The target was a DUF7210 domain-containing protein, of which this sequence may be one domain: MKLKAIKPIYIGGDVVVEGREFETNEQHGRELERKGYAVEVEIMDAAEPAEPAEPVEAVNSDKGKKGKK

Its site combined strand residues with the neighbouring helix and loops, offering hydrophobic side chains, exposed backbone and several charges. The binder was an antibody Fv.

Starting design: VH: EVQLVESGGGLVQPGGSLRLSCAASEFTVRDYDMSWVRQAPGKGLEWVSVIFRNGIIFYADSVKGRFTISRDNSKNTLYLQMNSLRAEDTGVYYCARIYFQRIDYWGQGTLVTVSS VL: DIQMTQSPSSLSASVGDRVTITCQASQDVFNALNWYQQKPGKAPKLLIFDISKLYTGVPSRFSASGSGTDFTFTISSLQPEDIATYYCHQMFAIAFTFGQGTRLEIK

Binder residues carry the prefix H: (heavy chain) or L: (light chain), and target residues have none. Numbering runs sequentially along each chain. All structures and outcomes here were predicted, and none came from a binding experiment.

## Design 1: H:R53Y and L:I94V

With H:R53Y in CDR-H2 and L:I94V in CDR-L3, predicted binding was improved over the start. The arginine had formed a salt bridge with D14 and a hydrogen bond to the G13 backbone; tyrosine instead lay against D14 and hydrogen-bonded to it. Valine kept isoleucine's backbone hydrogen bond and packing with P8. The binder also repositioned, and neither replacement could be credited alone. Both were carried forward in the running best.

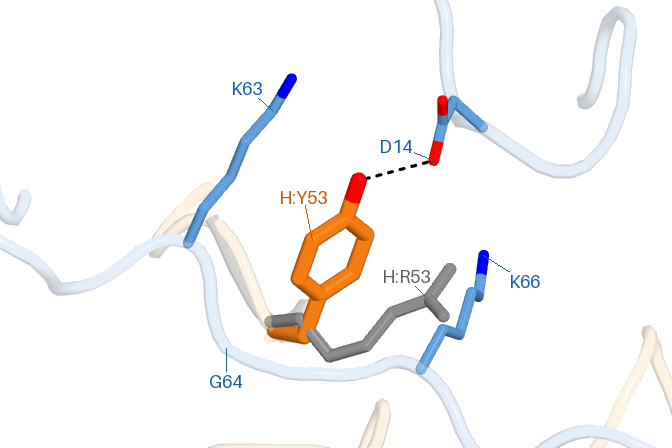
H:R53Y near D14 and K66, with the old binder laid onto the new pose (old side chain gray, new orange, target blue). Here and below, any dashes link polar atoms that lie close in one sampled model; only those that persist from model to model count as bonds in the text.

## Design 2: H:F58L and H:I98T

Combining H:F58L in CDR-H2 with H:I98T in CDR-H3 gave a predicted loss. Phenylalanine had spanned P8 and V17, whereas leucine reached only P8. Position H:98 grazed Y10 before and after, so reduced hydrophobic coverage at H:58 was the likelier cause.

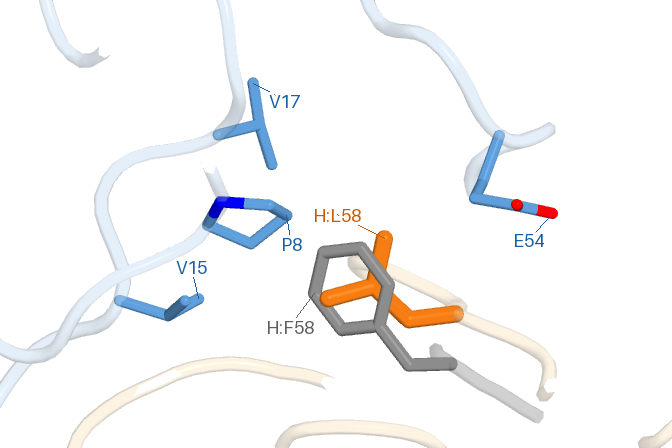
H:F58L with P8, V15 and V17.

## Design 3: H:D31E and L:V94F

H:D31E in CDR-H1, together with L:V94F, ranked far lower. No reliable complex was modelled. H:D31 had only brushed K65, K66 and G67, while L:V94 had sat against P8. A bulky ring may have crowded that backbone pairing, though the replacements were not tested separately.

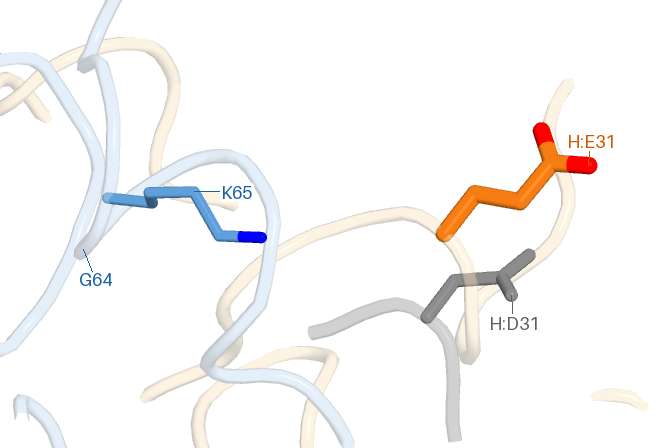
H:D31E with G64 and K65.

## Design 4: H:I56P and H:F58Y

The CDR-H2 pair H:I56P and H:F58Y left predicted binding unchanged. Proline covered V15 and V17 as isoleucine had. Tyrosine kept the ring against P8 and V17 and added a hydrogen bond to E18, without net benefit. Neither was retained.

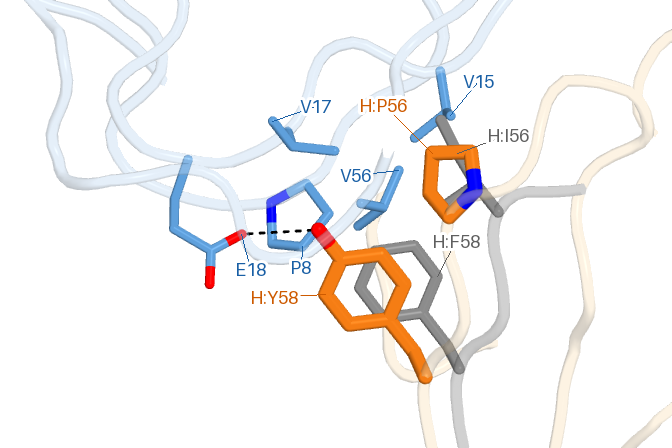
H:I56P and H:F58Y with P8, V15, V17 and E18.

## Design 5: L:A93M

L:A93M, in CDR-L3, came out ahead in the prediction. Alanine had hardly reached P8, I9 and Y37, but methionine nestled against K7, I9 and Y37. Its long, flexible side chain probably covered enough nonpolar surface to outweigh lost contacts, including the hydrogen bond from L:Q27 to K7. This became the running best.

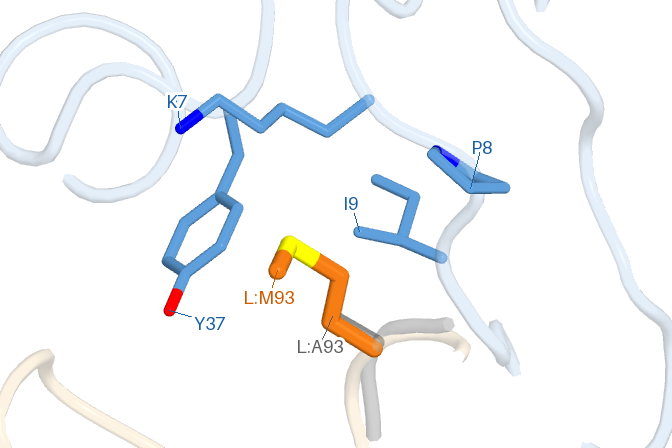
L:A93M with K7, P8, I9 and Y37.

## Design 6: H:N54S

H:N54S in CDR-H2 made no appreciable difference to the ranking. Asparagine had just skimmed V59, and serine found no lasting partner, suggesting that little had depended on that contact. The running best stood.

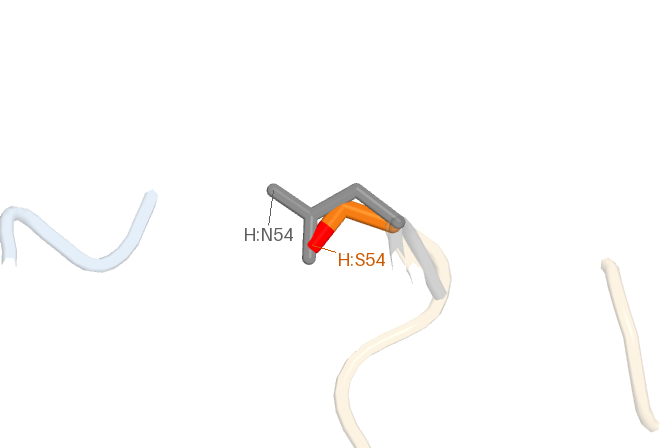
H:N54S, with the old binder laid onto the new pose and no target residue close enough to draw.

## Design 7: H:D31Q

After H:D31Q, predicted affinity was about the same. Both side chains only grazed K66, although the binder moved. The negative charge apparently contributed little here, and the replacement was dropped.

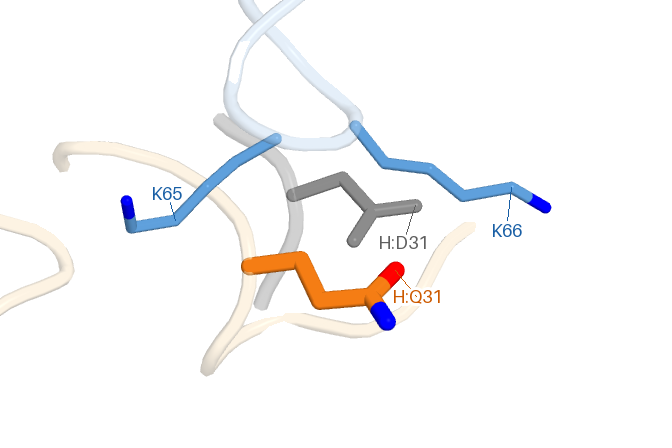
H:D31Q with K65 and K66.

## Design 8: H:D33F and L:F96I

H:D33F in CDR-H1 plus L:F96I in CDR-L3 produced a large predicted loss. The model could not place the binder with confidence. Both original residues had engaged Y10, aspartate by a hydrogen bond and phenylalanine by packing. Phenylalanine at H:33 could not accept that bond and may have been too large, but the blame could not be divided.

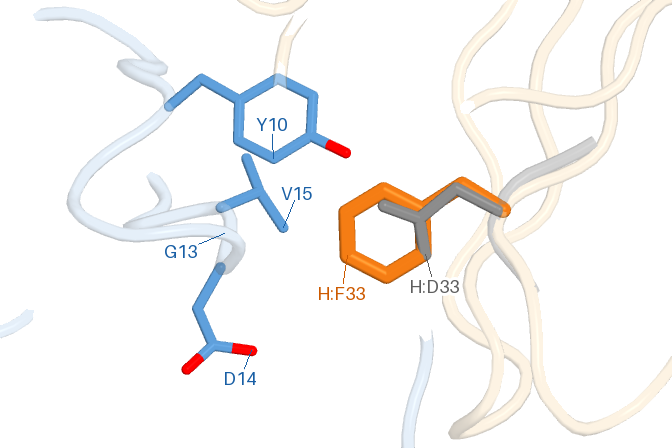
H:D33F laid onto the earlier design's pose, with Y10, G13, D14 and V15.

## Design 9: H:D33G

With H:D33G alone, predicted binding was reduced. Glycine gave up the hydrogen bond to Y10, the binder resettled, and L:M93 lost touch with I9. New contacts elsewhere did not compensate, suggesting that Y10 needed its polar partner.

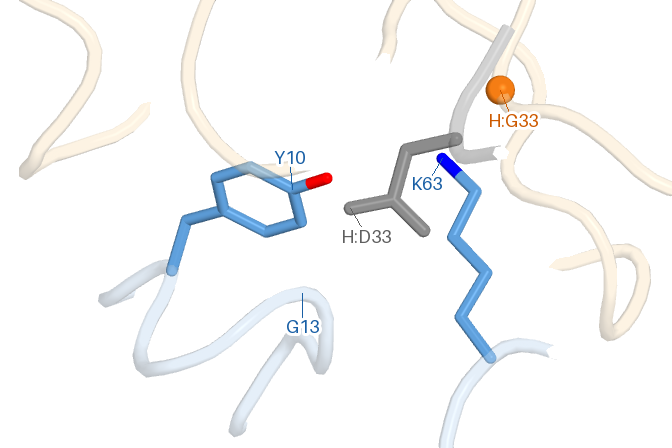
H:D33G with Y10, G13 and K63.

## Design 10: H:F52Y

H:F52Y in CDR-H2 fell far behind in the prediction. Phenylalanine had rested against Y10 and V15; with tyrosine, no dependable binding arrangement emerged. The added hydroxyl may have lacked room or a hydrogen-bond partner in this hydrophobic spot.

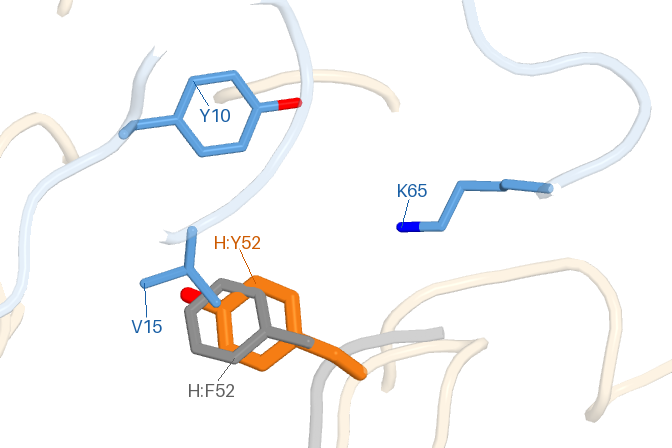
H:F52Y with Y10, V15 and K65.

## Design 11: H:Y53R

The reversion H:Y53R ranked level with the running best. Tyrosine's hydrogen bond to D14 and contact with K66 gave way, in an adjusted pose, to arginine's salt bridge with D14 and bond to the G13 backbone. Either way of engaging D14 seemed adequate in this background, and tyrosine stayed.

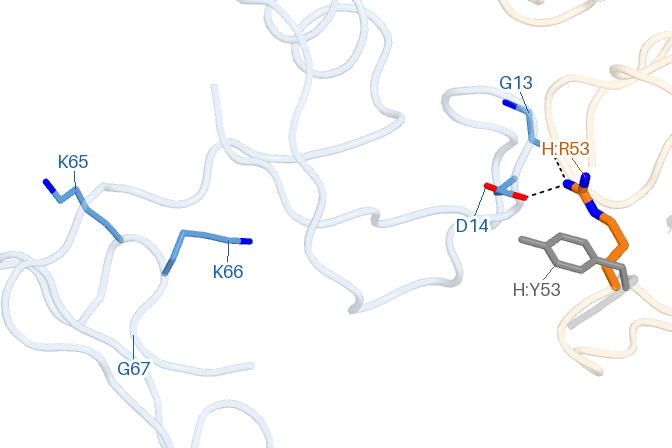
H:Y53R with G13, D14 and K66.

## Design 12: H:I98D and H:Y99E

Predicted binding held steady with H:I98D and H:Y99E in CDR-H3. Aspartate exchanged isoleucine's packing against Y10 for a hydrogen bond, and glutamate lost tyrosine's faint contact with G67. H:R30 gained a salt bridge with D62. These changes may have balanced out, and the pair was not kept.

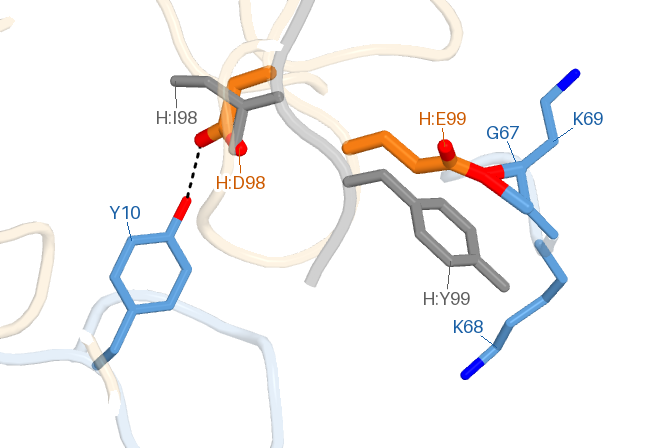
H:I98D and H:Y99E with Y10, G67, K68 and K69.

## Design 13: L:M93S

L:M93S ranked lower than the running best. Serine hydrogen-bonded to the P8 backbone but surrendered methionine's packing against K7, I9 and Y37. Even with L:Q27 bonding to K7 again, polar contacts appeared to be a poor substitute for that coverage.

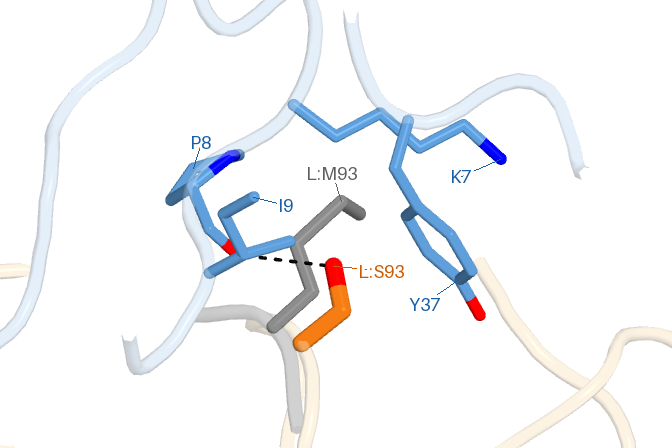
L:M93S with K7, P8, I9 and Y37.

## Design 14: L:M93I

For L:M93I, predicted affinity was far lower. Isoleucine touched K7, I9 and Y37 just as methionine had, so the contacts did not explain the size of the loss. One possibility is that branching next to the backbone fitted poorly where an unbranched chain could adapt.

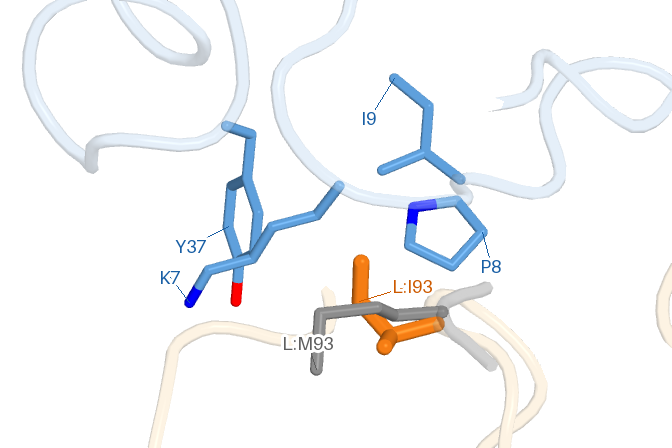
L:M93I with K7, P8, I9 and Y37.

## Design 15: H:F100Y and L:D28S

H:F100Y in CDR-H3 and L:D28S in CDR-L1 brought neither a predicted gain nor a loss. The ring at H:100 left K68 and K69 for G13 and K63, and its backbone hydrogen-bonded to Y10. Serine lost the salt bridge with K35 but still lay against it and kept the backbone bond to Y37. The bridge seemed dispensable in this combination, which was not adopted.

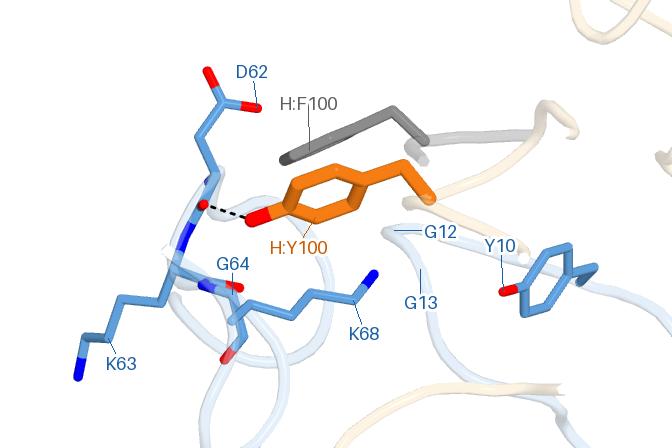
H:F100Y with Y10, G13, K63 and K68.

## Design 16: H:D31S and L:F96L

Pairing H:D31S with L:F96L left the ranking essentially where it was. Serine made firmer contact with K66 than aspartate had, while leucine lost phenylalanine's contact with Y10. The ring at L:96 was therefore probably not essential, unless serine masked its loss. Neither replacement was carried on.

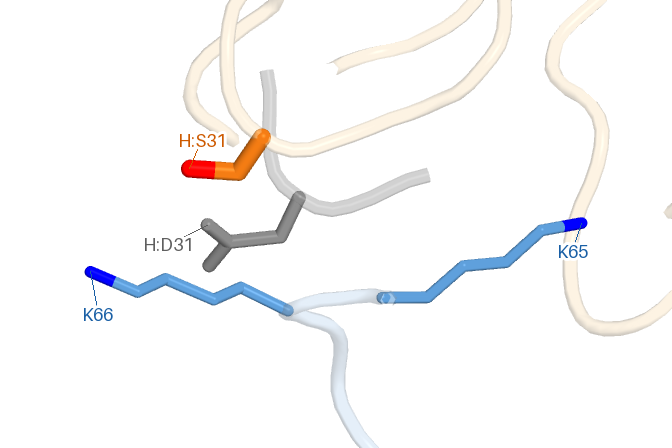
H:D31S with K65 and K66.

## Design 17: H:F52L and H:N54Y

With H:F52L and H:N54Y, predicted binding was unchanged. Leucine kept contact with V15 but not Y10, and tyrosine traded asparagine's slight contact with V59 for a hydrogen bond to the V15 backbone. As the binder shifted, H:Y53 released D14 and H:I56 left V15. Gains and losses may have cancelled, and the running best remained.

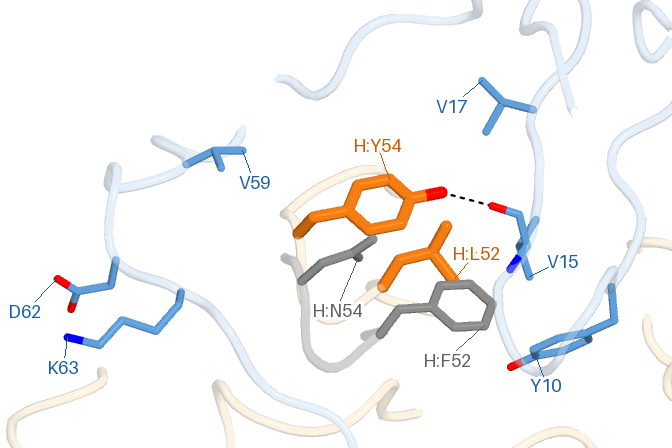
H:F52L and H:N54Y with Y10, V15, V17 and V59.

## What the target wanted

The best overall was design 5, carrying H:R53Y, L:I94V and L:A93M. It ranked far higher than the start, and its interface was modelled with confidence.

Final design: VH: EVQLVESGGGLVQPGGSLRLSCAASEFTVRDYDMSWVRQAPGKGLEWVSVIFYNGIIFYADSVKGRFTISRDNSKNTLYLQMNSLRAEDTGVYYCARIYFQRIDYWGQGTLVTVSS VL: DIQMTQSPSSLSASVGDRVTITCQASQDVFNALNWYQQKPGKAPKLLIFDISKLYTGVPSRFSASGSGTDFTFTISSLQPEDIATYYCHQMFMVAFTFGQGTRLEIK

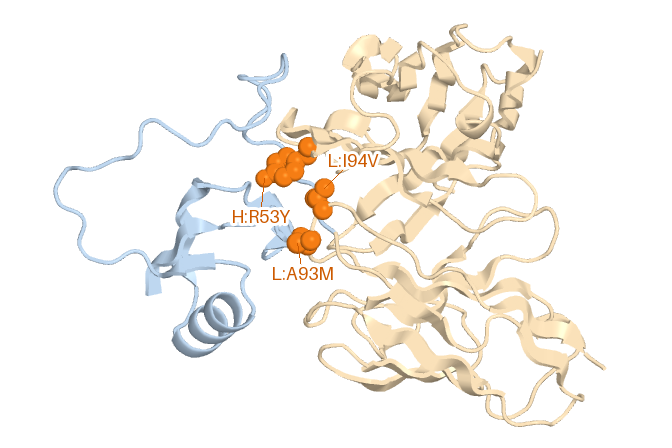
The final complex, with the target pale blue, the binder pale orange and side chains that differ from the start as orange spheres.

The modelled interface centred on Y10, which was hydrogen-bonded by H:D33 and H:Q101 and flanked by H:F52, H:I98 and L:F96. L:F92 and L:V94 paired their backbones with Y10 and P8, while L:F30 and L:F92 covered L32 and Y37. H:Q101, L:F30 and L:F92 were never varied, so their importance was inferred from structure alone.

The predictions favored aspartate at H:33 and a long, unbranched hydrophobic side chain, methionine, at L:93. They also favored a nonpolar residue at H:52 and, on evidence from paired replacements, an aromatic ring at H:58 and a small aliphatic residue at L:94. Tyrosine and arginine served equally at H:53 as partners for D14, and H:31 and H:54 allowed some latitude.

The replacements to avoid, by these predictions, were tyrosine at H:52, glycine at H:33, and serine or especially isoleucine at L:93. Phenylalanine at H:33 or L:94 was also suspect, though each was tried only alongside another replacement.